The target is an HTH cro/C1-type domain-containing protein from Rhodospirillales.

Target sequence: MTEAEIETAIASDPDASPLTETEGMALRLQAVRKRLGLSQPEFAERFHIPVGTLRDWEQARRRIDAAAWAYIQVIDNEPEAVLRALQAA

Starting nanobody, numbered sequentially along the chain: DVQLVESGGGLVQAGGSLGLSCAASGTTISKAWVGWYRQAPGKQREMVATSLPGGIAIYADSAKGRFTISRDNAKNTVYLQMNSLKPEDTAVYYCNYIRFGDGGPDEEYWGQGTQVTVSS

Co-folded model of the target and the binder:
């Protein structure tokens, strides 16, 4: 479920309880990872995120901060560029 | 004791440039996400730029093309070069450090902030 789909559902049913921001971001992160075809350990290793942190984010146990969210959006939009930059280090 | 000390803030005219620096002590930045946030009066604090381990830089849309973050792990320092400054960039700029835990709690630290004022 994308963020746009969540917001559309809320707009059409004002009595419905929305997902929290943390829950919505968790779903979007999981969608990014699954679109790339990566398990949590594989995604964590390739994009240099501790796997425990990634699991907490996807289970909405931990809020994804602004820097991390921006990084996830860059991964979503330009995954090959991110991987090239990480290997150059 | 961990400390982040910002410097380089000040008053500058629109169109001008400023360089900020943030020197860390009591920890190392080499495996940390280090960056800059800002807070203008009456607004929420927002991310401006973040440097990740391995050299990736992430920018807010408002900063792209004008600001450049860099880090020097040997000097334990992160920098923000701000060019083409606008009055809207007026804010207190904060250095942020976060090292995500792996089986333990995260390490997160903030500097005390440095004022940047851009006059028209």
């Amino acid at each position: 479920m994308t963020e746009a789909e969540i917001e559309t559902a809320i707009a059409s049913d004002p009595d419905a309880s929305p997902l929290t921001e943390t829950e919505g971001m968790a779903l979007r992160l999981q969608a990014v990872r699954k679109r790339l075809g990566l398990s949590q350990p594989e995604f964590a290793e390739r994009f240099h995120i501790p796997v425990g942190t990634l699991r907490d984010w996807e289970q909405a146990r931990r809020r994804i901060d602004a820097a991390a969210w921006a990084y996830i959006q860059v991964i979503d939009n330009e995954p090959e560029a991110v991987l090239r930059a990480l290997q150059a280090a | 004791d961990v400390q982040l000390v910002e410097s380089g803030g000040g008053l500058v005219q629109a169109g001008g440039s400023l360089g900020l620096s943030c020197a860390a002590s009591g920890t190392t930045i080499s495996k940390a996400w280090v960056g800059w946030y800002r807070q203008a009066p009456g607004k929420q604090r927002e991310m401006v730029a973040t440097s990740l381990p391995g050299g990736i830089a992430i920018y807010a849309d408002s900063a792209k093309g004008r600001f450049t973050i860099s880090r020097d792990n040997a000097k334990n320092t992160v920098y923000l070069q701000m060019n083409s400054l606008k009055p809207e960039d007026t804010a207190v700029y904060y250095c942020n450090y976060i090292r995500f835990g792996d089986g333990g709690p995260d390490e997160e630290y903030w500097g005390q902030g440095t004022q940047v004022t851009v006059s028209s």

Every structure and binding outcome here comes from computational prediction rather than measurement.

Problem: Suppose the binder gets the substitution I56A. What happens to binding?

Solution: Predicted binding decreases, so the parent sequence stays. I56, in the binder's CDR2 loop, rests against the target's helical A85 and L86. The variant has no reliable pose, perhaps because alanine is too short to cover this hydrophobic patch.

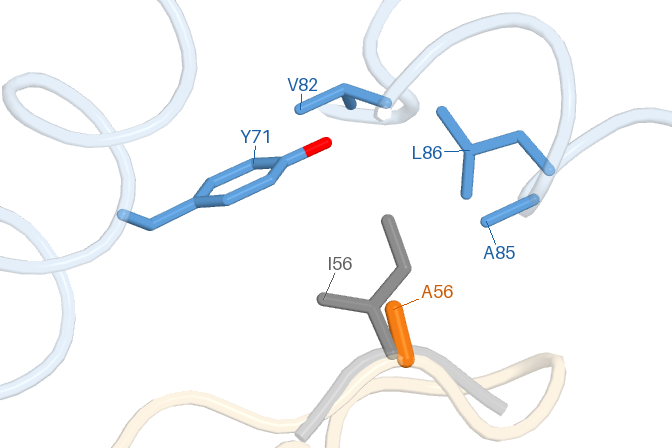
I56A overlaid on the parent's pose near target Y71, V82, A85 and L86, with the old side chain gray, the new one orange and target residues blue. Here and below, any dashes link polar atoms that lie close in one sampled model; some don't hold up in repeat predictions, and the text doesn't count them.

Problem: Is it true that G54A would leave binding unaffected?

Solution: Yes, predicted binding is essentially unaffected. This CDR2 glycine only grazes target A85 and A89, and alanine's methyl group adds just a brush with L86. The parent sequence keeps glycine.

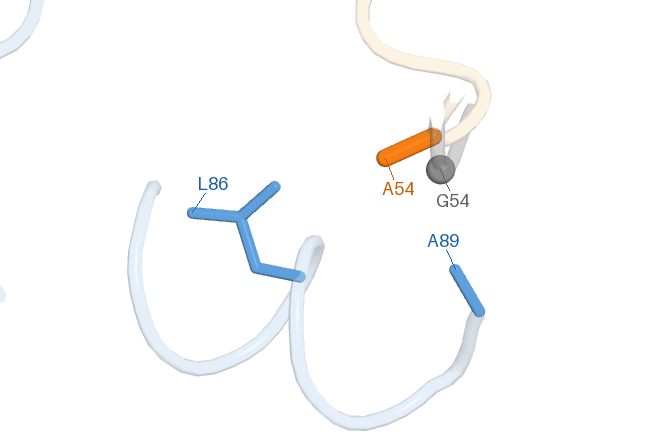
G54A beside target L86 and A89.

Problem: Up, down or flat: how does T50A with F100Y affect binding?

Solution: Up, in the prediction, and both enter the parent sequence. In CDR2, A50 nearly loses threonine's contact with target A67. In CDR3, Y100 keeps phenylalanine's packing against target P50, T53 and W57 and also reaches D65, hydrogen bonding to it. A hydroxyl suits that carboxylate, though this step isolates neither substitution.

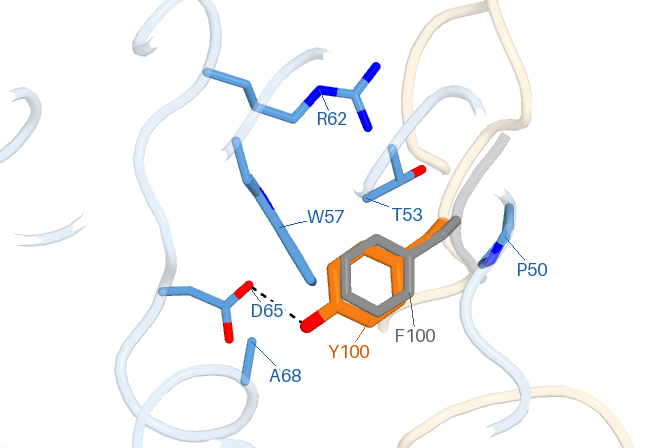
F100Y among target P50, T53, W57, R62, D65 and A68.

Problem: Does D102L improve binding, or is it a liability?

Solution: It's a large predicted liability and is dropped. D102 in CDR3 lies against target P50 and hydrogen bonds to the backbone of target G52. Leucine's side chain cannot make that bond, which may be why no convincing pose emerges.

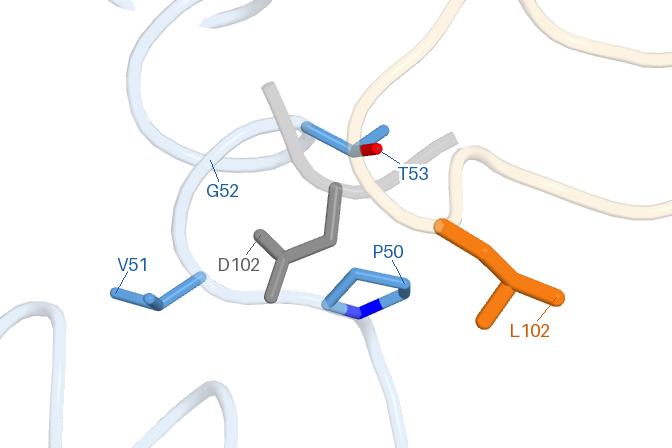
D102L overlaid on the parent's pose near target P50, V51, G52 and T53.

Problem: What happens to binding if D102W and G104Y go in together?

Solution: Predicted binding decreases sharply, and neither is kept. The binder can no longer be placed with confidence. Tryptophan removes the carboxylate that bonds to target G52, while tyrosine may restrict CDR3 where G104's backbone bonds to target R62. Either could be responsible.

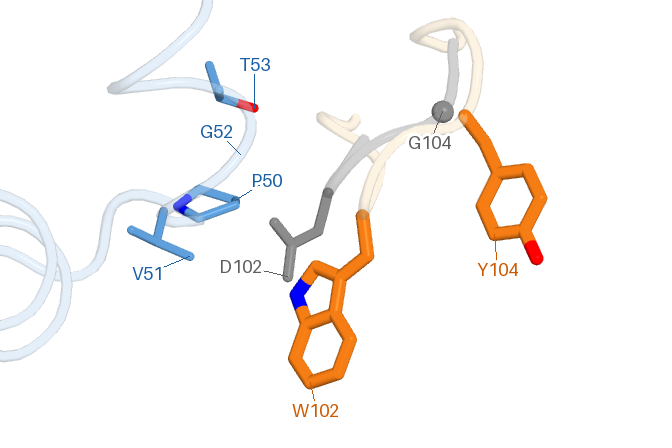
D102W and G104Y, with target P50, V51, G52 and T53.

Problem: Would Y100N leave binding unaffected?

Solution: No, binding is predicted to drop steeply, so tyrosine stays. The variant has no dependable pose. Asparagine can hydrogen bond, but is probably too small to cover target P50, T53 and W57 and reach D65 as tyrosine does.

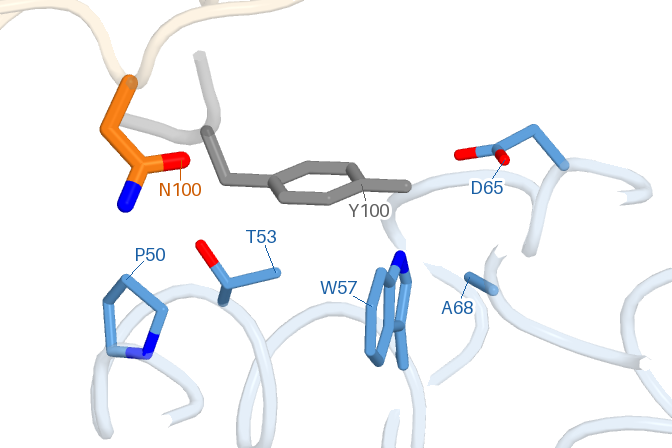
Y100N overlaid on the parent's pose near target P50, T53, W57 and D65.

Problem: Up, down or flat: where do L52Y, G54A and D102T take binding?

Solution: Far down, by prediction, and the parent sequence stands. No clear pose remains. Tyrosine may crowd the spot where CDR2's L52 meets target Y71, and threonine may miss aspartate's bond to target G52. G54A, neutral by itself earlier, is the least likely cause.

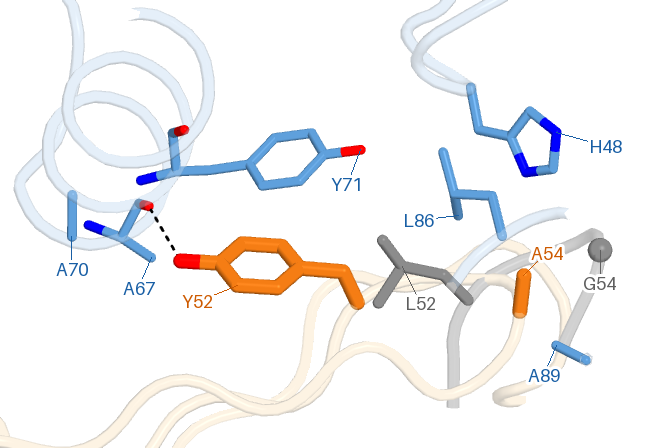
L52Y and G54A, with target residues including A70, Y71, L86 and A89.

Problem: Is I58L with Y100A an improvement or a liability?

Solution: The pair is a severe predicted liability and is discarded. Alanine strips away the ring that meets target P50, T53 and W57, along with the bond to D65. That could explain the uncertain pose, but leucine also reshapes the CDR2 side chain facing target A70 and Y71.

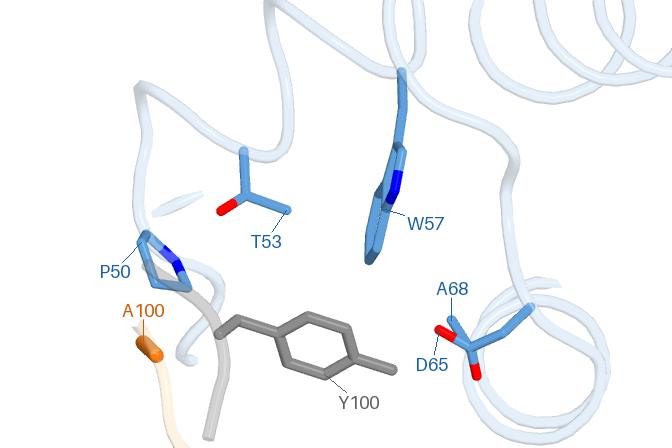
Y100A overlaid on the parent's pose near target P50, T53, W57 and D65.

Problem: This step introduces L52V, I58V and D106P. What happens to binding?

Solution: Predicted binding increases greatly, and all three join the parent sequence. The smaller valines preserve their contacts, V52 with target Y71 and V58 with target A70 and Y71. In CDR3, proline trades a salt bridge with target R62 for packing against it.

Elsewhere, binder I56 now reaches target Y71, and binder G104 gains a backbone hydrogen bond to target D56. Binder Y100 and D102 stop packing against target D65 and P50, respectively, but keep their hydrogen bonds. The valines may let CDR2 settle closer while proline stiffens CDR3, though their contributions cannot be separated.

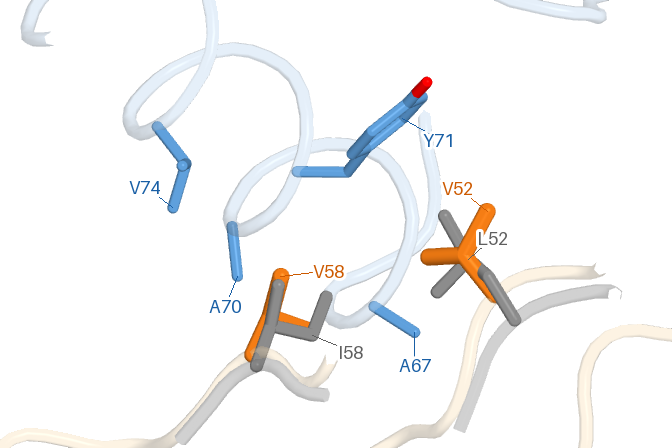
I58V and L52V beside target A67, A70, Y71 and V74.

Problem: Is it true that I56L with P106S would make no difference?

Solution: No, computed binding drops a long way, and both are rejected. Leucine, branched differently from isoleucine, holds target Y71 and V82 but loses A85 and L86. Serine hydrogen bonds to target R62 in place of proline's packing. Binder D102 regains target P50 while binder G104 loses its bond to target D56, suggesting that CDR3 shifts.

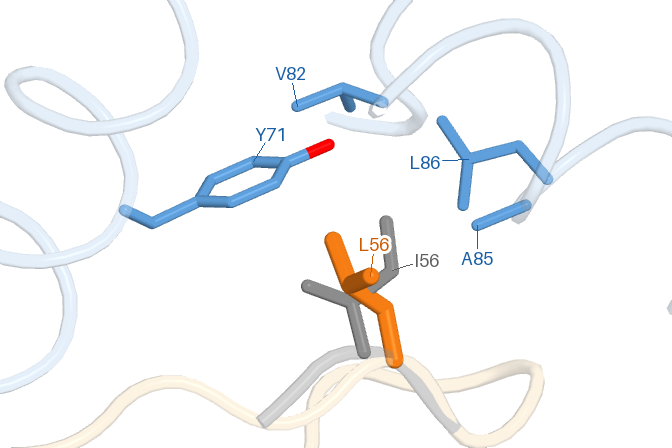
I56L beside target Y71, V82, A85 and L86.

Problem: Up, down or flat: how does I56L with Y100W affect binding?

Solution: Sharply down, in the model, so neither carries forward. There is no trustworthy pose to inspect. Tryptophan is bulkier than tyrosine and lacks its hydroxyl for target D65, but leucine may also fit poorly against target A85 and L86.

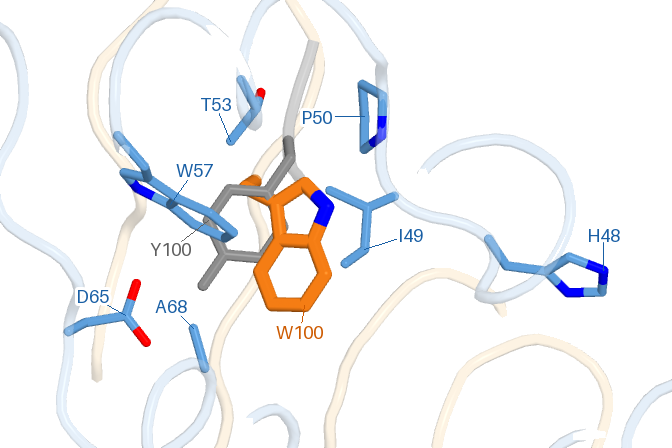
Y100W among target residues including P50, T53, W57 and D65.

Problem: Do V58I, G103S and P106Q improve binding, or are they a liability?

Solution: Together they're a major predicted liability and are set aside. Isoleucine meets target A70 and Y71 just as valine does. Serine loses glycine's faint contact with target G52, T53 and D56, and glutamine lets go of target R62. Binder D102 gains a bond from its own backbone to target G52's, but binder G104 loses its bond to target D56. The damage seems to lie in CDR3.

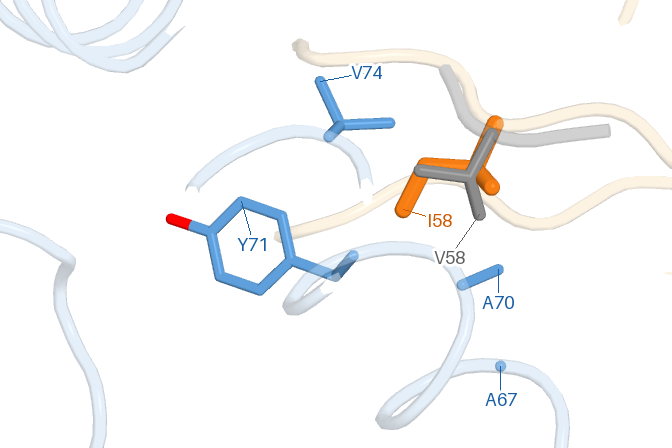
V58I beside target A67, A70, Y71 and V74.

Problem: Suppose P53Y and D102I are introduced. What happens to binding?

Solution: Expected binding decreases heavily, leaving the parent sequence unchanged. The pose becomes uncertain. Binder P53 only skims target L86, though its ring may shape CDR2. Isoleucine, like leucine earlier, cannot replace aspartate's hydrogen bond to target G52.

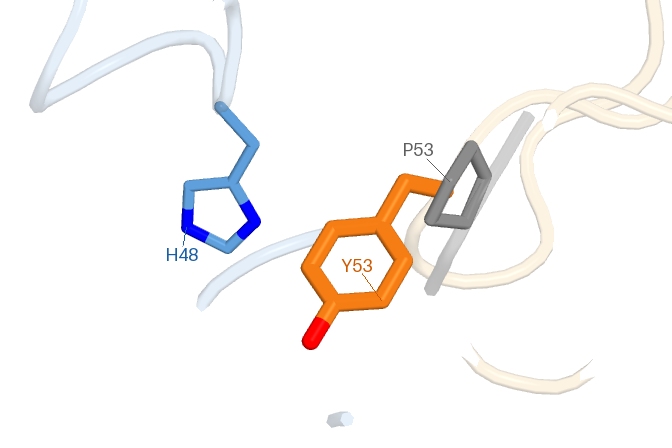
P53Y overlaid on the parent's pose near target H48.

Problem: Would G101Y, G103S and G104L leave binding unaffected?

Solution: No, predicted binding drops, and the glycines stay. Y101 retains the backbone bond to target T53, but S103 makes no lasting contact, and L104 loses the backbone bonds to target D56 and R62. New contacts from binder D102 to target P50 and V51 apparently don't compensate. Glycine may allow a turn that larger residues resist.

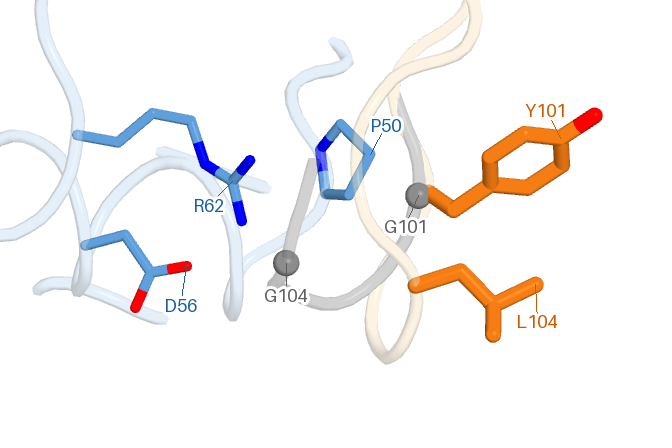
G101Y and G104L, with target P50, D56 and R62.

Problem: Up, down or flat: how does A50T affect binding?

Solution: Up, as computed, and threonine returns to the parent sequence. It sits against target A67, which alanine hardly reaches, probably filling a small gap. This suggests that the earlier gain came from F100Y in spite of T50A.

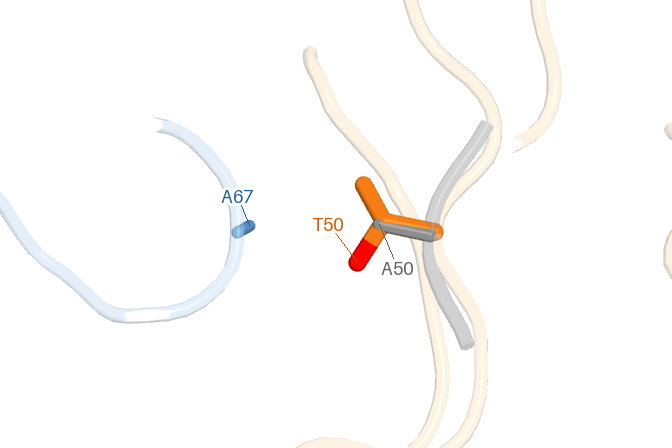
A50T beside target A67.

Problem: Does T50N with G101N improve binding, or is it a liability?

Solution: It's a predicted liability, and neither is adopted. N50 still touches target A67, and N101 keeps the backbone bond to target T53. Farther along CDR3, G104 loses its bond to target D56 and P105 comes away from target R62. The contacts don't reveal which substitution causes this.

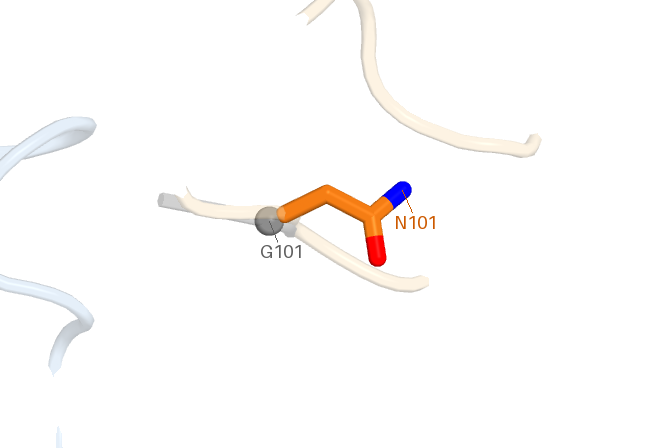
G101N, with no target residue near enough to be drawn.

The best design carries L52V, I58V, F100Y and D106P. It has a confidently modelled interface and is predicted to bind far better than the starting nanobody.

Final sequence: DVQLVESGGGLVQAGGSLGLSCAASGTTISKAWVGWYRQAPGKQREMVATSVPGGIAVYADSAKGRFTISRDNAKNTVYLQMNSLKPEDTAVYYCNYIRYGDGGPPEEYWGQGTQVTVSS

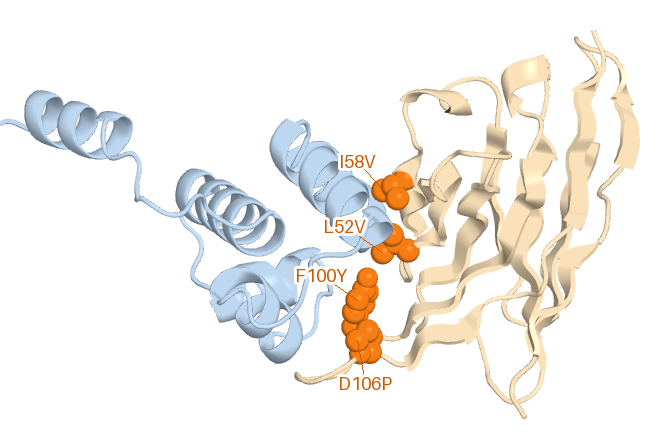
The final complex, with the target pale blue, the binder pale orange and side chains that differ from the start as orange spheres.

Against the target's helices, the predictions favor a close-fitting, mostly hydrophobic surface. Binder W33 covers target A67, A68 and Y71, and framework M47 meets target A66 and A67, though neither binder position is varied here. CDR2 does best with beta-branched side chains: T50 on target A67, V52 and V58 around target Y71, and I56 spanning target Y71, V82, A85 and L86.

In CDR3, the predictions favor Y100, with its ring on target P50, T53 and W57 and its hydroxyl at D65, and D102, bonded to the backbone of target G52. They also favor a loop of glycines and prolines, with G101 bonding through its backbone to target T53, G104 doing the same to target D56 and R62, and P105 and P106 resting on that arginine.

They disfavor shrinking binder I56 or Y100 and making D102 hydrophobic. Combinations that replace P106 or add bulk to the CDR3 glycines are also predicted to weaken binding, although the blame there cannot be pinned on a single substitution.